Interviewer: The target is the Activator of Hsp90 ATPase homologue 1/2-like C-terminal domain-containing protein from Rhodococcus.

Target sequence: MDASSSITRTVVVNAPRSAVWAAITDPDKISQWFGQRTSLDLSVGGKAAFTWDEHGTARAVVTEVDEPNTFGFRWAADMDADPVIGNSTLVRFTLSEHASGTELTVVETGFDTLDRDVADQKRAREGNVQGWHAELDELVAYLHGVKA

Starting minibinder: QFFFLRALSKAYRSTRGDARELARMLLAYAGIDDDDITAYDNPTATLNDDGTVTVDVRVTLNDGRVDDFRFVFRLR

Structure prediction before any mutation:
């Protein structure tokens, strides 16, 4: 996997895997760290939509569900567009055990398949590197603030 | 790209306008990686009346070039 065409980011959350799984697959919980409104059909081929009121809706199609380990989707790089090859990238969350709770890794691939020149592909990747950093910090804060 | 703008706005708020971190993020987005920068000089971040933030910075690159940058982004 070419690092210039992909993102990998790992965080460790002091929470059980089941709580982390719910946080990334339950639409009400997703909306606490990743946008303001979420719809999600959690099955392969299911549609997802993540809405940020000031930016629009990121539309996605679910590509993997292996509860409680793997959740993947392909999402459009442009807001309010349907994801197709050429305008979308592939996102995969994986969860594994960690001594301090759960290790969550996000991988995003396919920036080199975007129908844009190389400079714009690299700009899209860099924006999402920083975006995942910010959103995963929100996820960690959400999970640490939740009282079971 | 909305994802990046959210990260910038969060960084602005959480660091109370730490201009160095904002400059690092904006330079990286522009294609100038932190690894290529020897020094950040006099970074500033100013919240404008129209809701935008202006970030100014002088950088010294690893090859010795000195460049001035100005970025403007809408705070969201």
């Amino acid at each position: 996997m070419d690092a210039s065409s992909s993102i990998t980011r790992t965080v460790v959350v002091n929470a059980p895997r089941s709580a982390v799984w719910a946080a990334i697959t339950d639409p009400d919980k997703i909306s606490q760290w990743f946008g303001q409104r979420t719809s999600l059909d959690l099955s392969v081929g299911g549609k997802a939509a993540f809405t940020w009121d000031e930016h629009g809706t990121a539309r996605a199609v679910v590509t993997e569900v292996d509860e409680p380990n793997t959740f993947g989707f392909r999402w459009a790089a442009d807001m309010d567009a349907d994801p197709v090859i050429g305008n979308s990238t592939l996102v995969r969350f994986t969860l594994s055990e960690h001594a301090s709770g759960t290790e969550l890794t996000v991988v995003e691939t396919g920036f080199d398949t975007l129908d844009r020149d190389v400079a714009d592909q690299k700009r899209a990747r860099e924006g999402n590197v920083q975006g995942w950093h910010a959103e995963l910090d929100e996820l960690v804060a959400y999970l640490h603030g939740v009282k079971a | 790209q909305f994802f990046f703008l959210r990260a910038l706005s969060k960084a602005y708020r959480s660091t109370r306008g730490d201009a160095r971190e904002l400059a690092r993020m904006l330079l990286a987005y522009a294609g100038i990686d932190d690894d290529d920068i020897t020094a950040y000089d006099n970074p500033t971040a100013t919240l404008n009346d129209d809701g935008t933030v202006t970030v100014d910075v002088r950088v010294t690159l690893n090859d010795g070039r000195v460049d001035d940058f100005r970025f403007v982004f809408r705070l969201r």

Every structure and outcome here is a computed prediction, not an experimental measurement.

Is the binder's F3M variant predicted to bind the target worse?

Designer: No, better. In helix 1, Phe3 lies against the target's Phe34, Trp75, Asn128, Gly131, Trp132 and Glu135. Met3 gives up Phe34 and Glu135 but keeps the rest, while binder Ala7 loses target Gln130. A flexible side chain may fit this pocket more comfortably. F3M is carried forward.

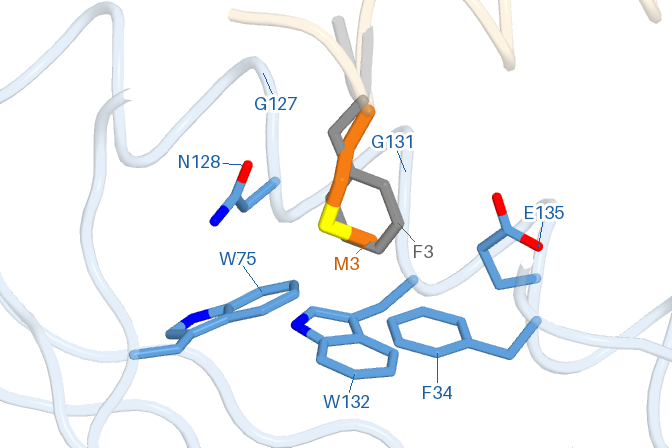
F3M near target Phe34, Trp75 and Trp132, with the old side chain gray, the new one orange and target residues blue. Throughout, dashed lines are the polar contacts of just the one model drawn; the text counts only contacts that most of the models share.

Interviewer: True or false: the F2M variant would outperform the running best in predicted binding.

Designer: False, it would underperform badly. Binder Phe2 nestles among the target's Trp52, His55, Trp75 and Met79, and with Met2 the binder cannot be placed reliably. This largely aromatic pocket probably favors a ring.

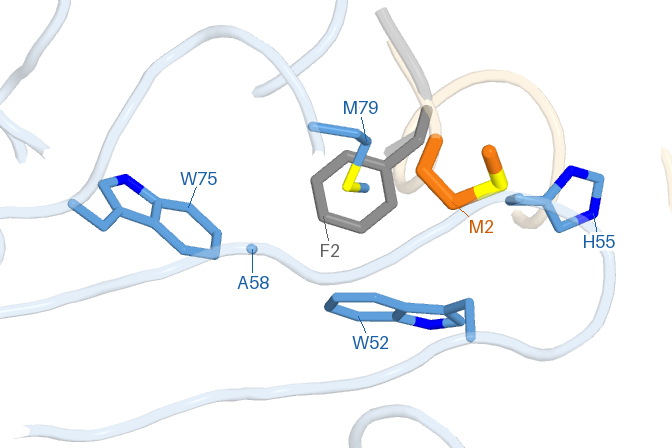
F2M with target Trp52, His55, Trp75 and Met79.

Interviewer: Say whether R6W hurts or helps modelled binding.

Designer: It hurts greatly. Binder Arg6 rests on target Trp52 and His55 and forms a salt bridge with Glu135. Tryptophan is bulky and cannot pair charges, which may be why no dependable binding arrangement emerges.

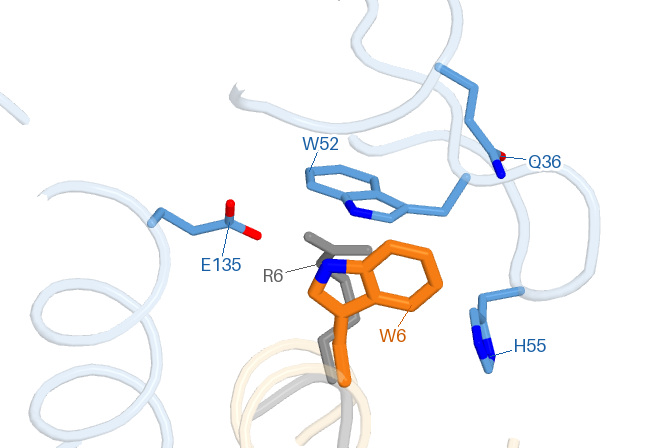
R6W with target Trp52, His55 and Glu135.

Interviewer: Does F4V leave the predicted affinity intact?

Designer: No, it drops sharply. Binder Phe4 covers Gly127 and Gln130 on a target helix. The variant's placement is uncertain, but valine is plausibly too short to cover the surface that glycine leaves open.

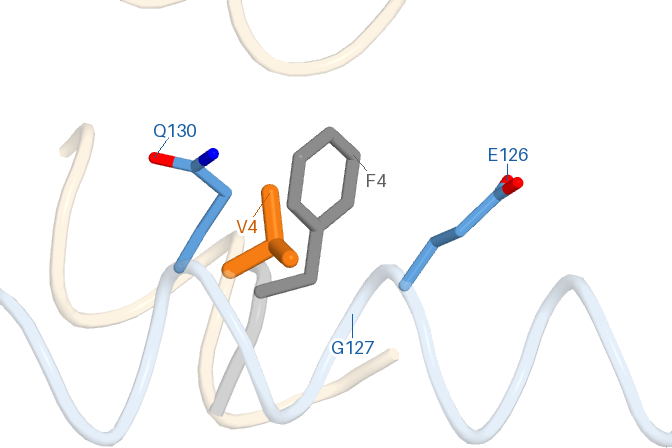
F4V with target Gly127 and Gln130.

Interviewer: Up, down or flat: how does K10Y affect computed binding?

Designer: Up. Binder Lys10 makes a salt bridge with target Glu138 and a hydrogen bond to the backbone of Ala134. Tyr10 instead lies along Ala134, Asp137 and Glu138, hydrogen bonding to Asp137, so a ring with a polar tip seems to suit this patch. Binder Met3 also gains target Glu135, binder Arg6 pairs with Glu138, and binder Ala7 regains Gln130. K10Y joins the running best.

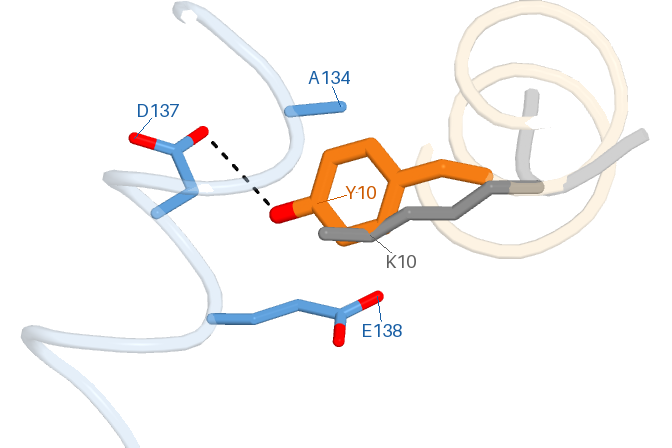
K10Y with target Ala134, Asp137 and Glu138.

Interviewer: Is the M25L variant expected to bind worse?

Designer: Yes, far worse. Met25, in binder helix 2, touches target Gln130 and hydrogen bonds to it through its own backbone. Leu25 keeps the touch but loses the bond, perhaps because its branched shape shifts the helix.

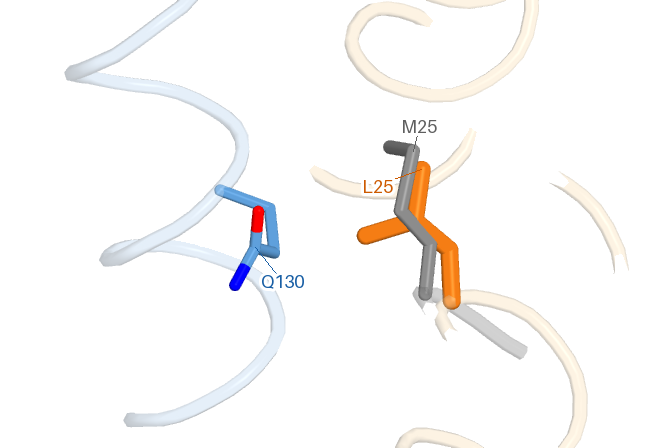
M25L with target Gln130.

Interviewer: True or false: A7V would beat the running best in modelled binding.

Designer: False, it would fall far behind. Binder Ala7 sits against target Gln130, and valine leaves no trustworthy model of the complex. Space may be tight there, and valine is also less suited to helices.

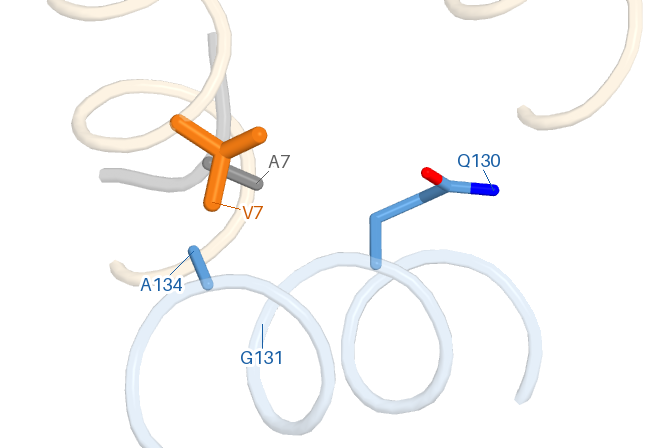
A7V with target Gln130, Gly131 and Ala134.

Interviewer: Does L5Y+M25E+Y29L hurt or help predicted binding?

Designer: It hurts a great deal. In the running best, binder Leu5 touches target His55, binder Met25 holds Gln130, and binder Tyr29 meets Arg123 and Gly127, with a backbone hydrogen bond to Arg123. The variant has no reliable placement, and the blame cannot be divided among its edits.

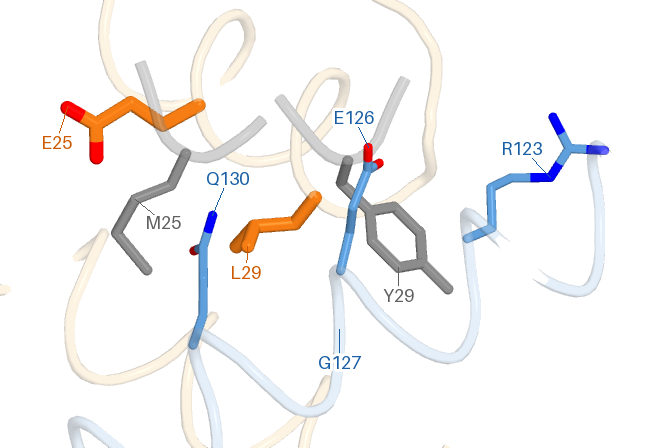
Y29L and M25E with target Arg123, Gly127 and Gln130.

Interviewer: Does Q1N leave the computed affinity unchanged?

Designer: No, it actually increases. Gln1, at the binder's tip, has no lasting target contact, whereas Asn1 settles against target Gly127. The shorter amide may tuck in more easily. Q1N is kept alongside F3M and K10Y.

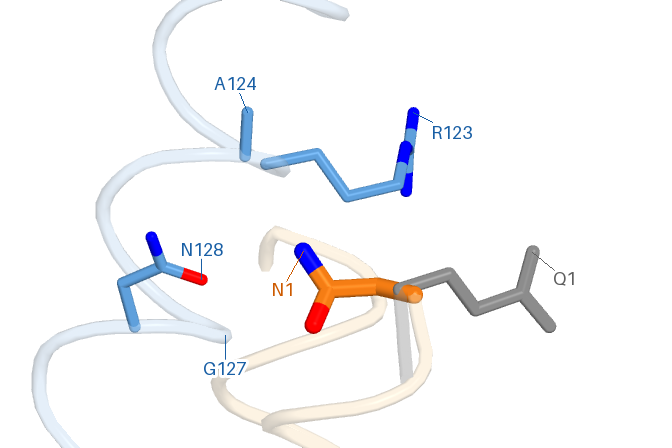
Q1N with target Ala124, Gly127 and Asn128.

Interviewer: Up, down or flat: where does F2I send predicted binding?

Designer: Far down. Binder Ile2 still reaches target Trp52, His55 and Met79 but misses Trp75, and binder Leu5 and Arg6 both lose His55. As with methionine, being hydrophobic seems insufficient without the ring's shape.

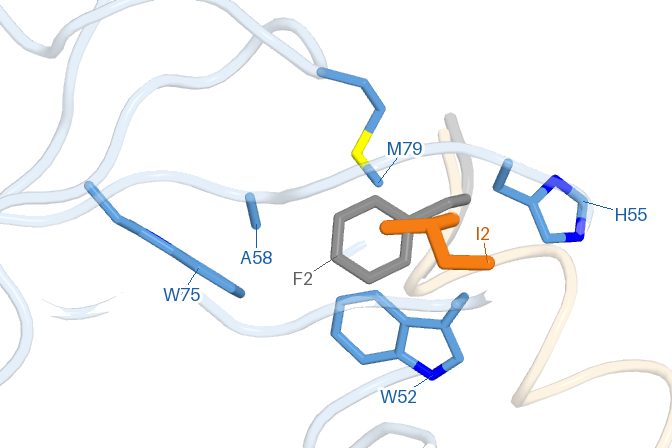
F2I with target Trp52, His55, Trp75 and Met79.

Interviewer: Is the F2I+S14K+T15N variant predicted to bind worse?

Designer: Yes, worse. The same Trp75 and His55 contacts disappear, as does binder Tyr29's hydrogen bond to target Arg123. In binder helix 1, Lys14 gains a salt bridge to target Asp137 where serine had no steady partner, while position 15 stays unengaged. The setback is smaller than with F2I alone, so the added edits together may compensate in part.

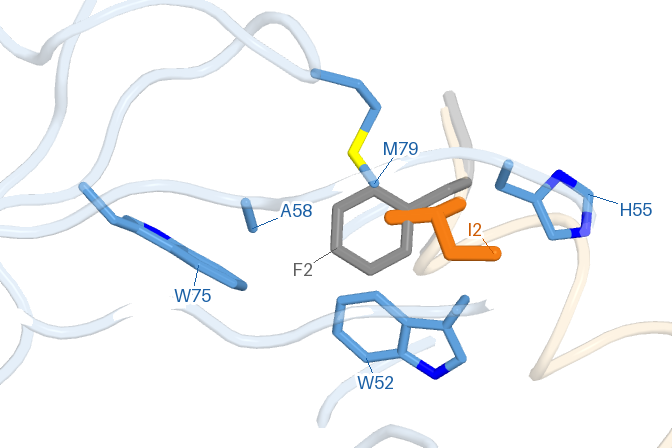
F2I with target Trp52, His55, Ala58 and Trp75.

Interviewer: True or false: M3F would outperform the running best in computed binding.

Designer: False, it would do far worse. Restoring binder Phe3 adds contact with target Phe34 and Glu135, so lost contacts do not explain this. It agrees with the earlier comparison: touching more of this pocket need not mean fitting it better.

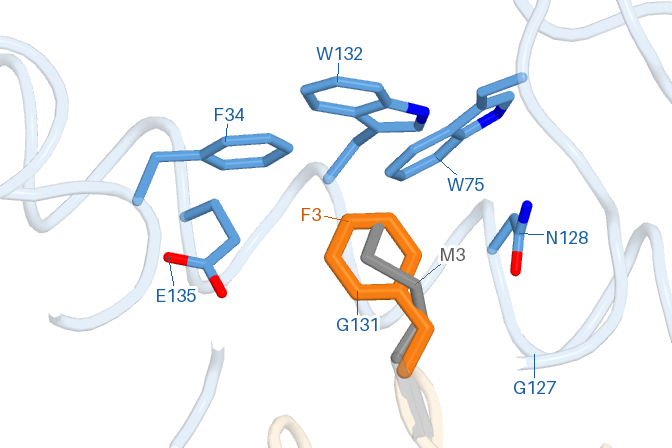
M3F with target Phe34, Trp75, Trp132 and Glu135.

Interviewer: Say whether Y10K+M25Q+D36E hurts or helps expected binding.

Designer: It hurts severely, and the binder's position becomes uncertain. The variant removes binder Tyr10, which bonds to target Asp137, and replaces binder Met25 beside target Gln130. Binder Asp36, in a loop, has no stable contact. Undoing K10Y is a reasonable suspect, but this variant does not isolate it.

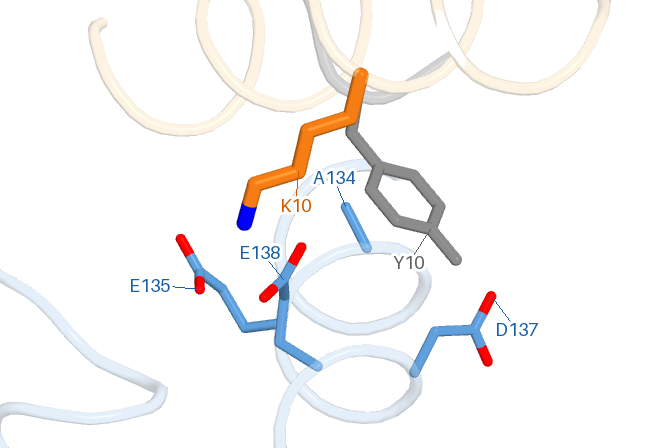
Y10K with target Ala134, Asp137 and Glu138.

Interviewer: Does G51D leave the modelled affinity intact?

Designer: Yes, it is about the same. Neither glycine nor aspartate at this spot in binder strand 3 engages the target, which fits the tie. The edit is not kept.

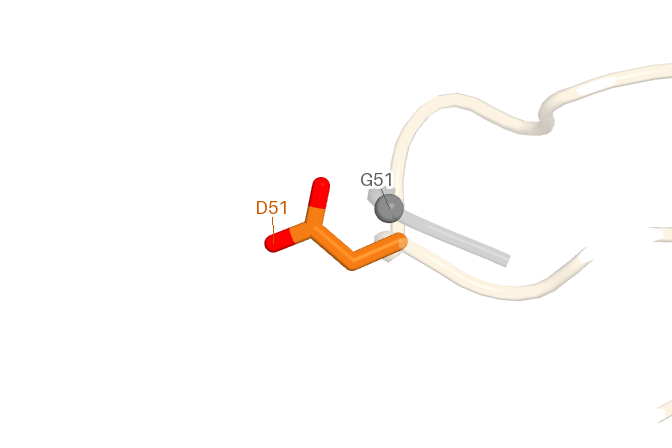
G51D, with no target residue near enough to draw.

Interviewer: Up, down or flat: how does F2I+L5I+T46V affect predicted binding?

Designer: Steeply down, with no convincing bound arrangement. Binder Phe2 fills the aromatic pocket and Leu5 leans on target His55, while binder Thr46, in strand 2, has no steady target partner. F2I is damaging alone and could suffice, leaving the other edits' effects unknown.

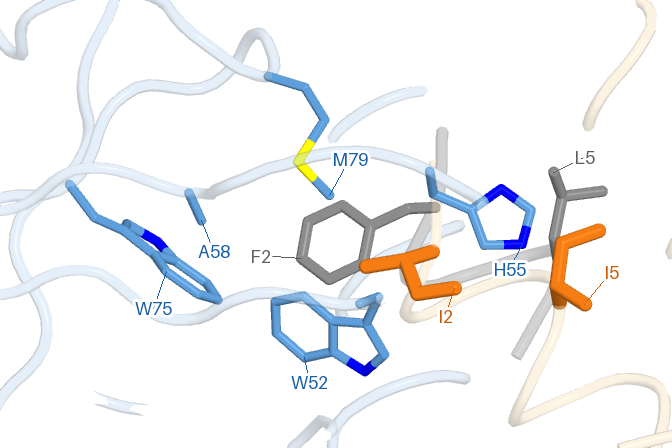
F2I and L5I with target Trp52, His55 and Trp75.

Interviewer: Is the R6M variant expected to bind worse?

Designer: Yes, worse. Binder Met6 touches target Trp52 and Glu135 but loses His55 and the salt bridge. Together with R6W, this suggests that the position needs arginine's charge as well as its reach.

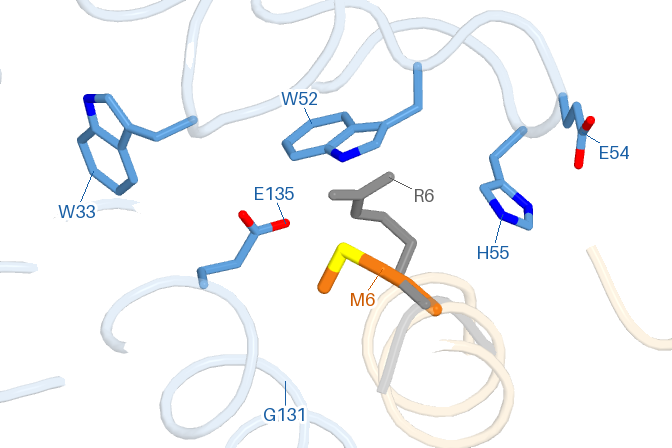
R6M with target Trp52, His55 and Glu135.

Interviewer: True or false: L26Y+D36E+R74P would outperform the running best in predicted binding.

Designer: True, and all three edits are kept. They lie in the binder's helix 2, a loop and strand 4, with no persistent target contact before or after. Elsewhere, binder Arg13 gains a salt bridge to target Glu138, and binder Tyr29 loses its hydrogen bond to Arg123. The effect may be indirect, and no single edit can take the credit.

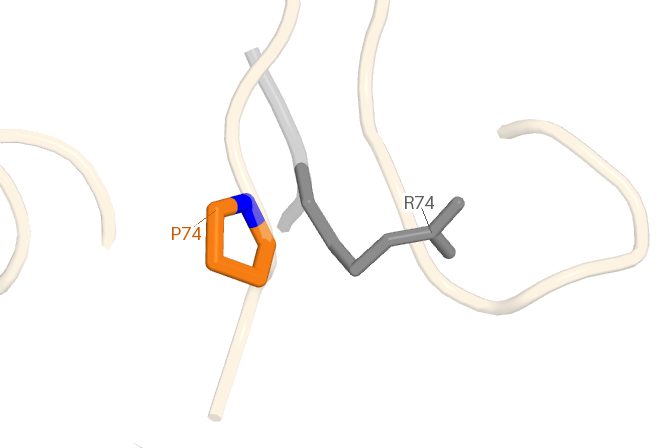
R74P, with no target residue near enough to draw.

Interviewer: Which design is best overall?

Designer: The one carrying Q1N+F3M+K10Y+L26Y+D36E+R74P. It is predicted to bind far better than the start, with a confidently modelled interface.

Final sequence: NFMFLRALSYAYRSTRGDARELARMYLAYAGIDDDEITAYDNPTATLNDDGTVTVDVRVTLNDGRVDDFRFVFPLR

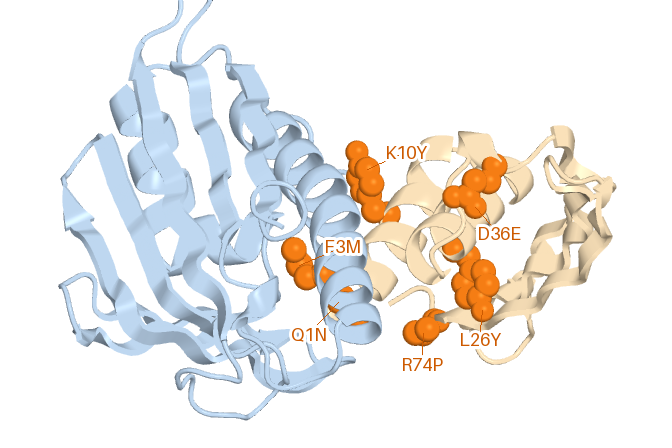
The final complex, with the target pale blue, the binder pale orange and side chains that differ from the start as orange spheres.

Interviewer: What does this target want from a binder?

Designer: The predictions favor an interface carried by binder helix 1. They prefer aromatic Phe2 against the target's Trp52, His55, Ala58, Trp75 and Met79, but flexible Met3 against its Trp75 and Trp132. Broad Phe4 and small Ala7 suit the surface around target Gln130. Just before the helix they favor binder Asn1, which in the final model hydrogen bonds to the backbone of target Ala124.

Along the target's acidic stretch, they favor charged or hydrogen-bonding binder residues: Arg6 for Glu135 and Tyr10 for Asp137, with Arg13 also pairing with Glu138. From binder helix 2, Met25 holds target Gln130 and Tyr29 covers target Arg123 and Gly127, though no variant tests Arg13 or Tyr29 alone.

They disfavor swapping the rings at binder positions 2 and 4 for aliphatic side chains, restoring phenylalanine at 3, removing the charge at 6, and placing valine at 7 or leucine at 25.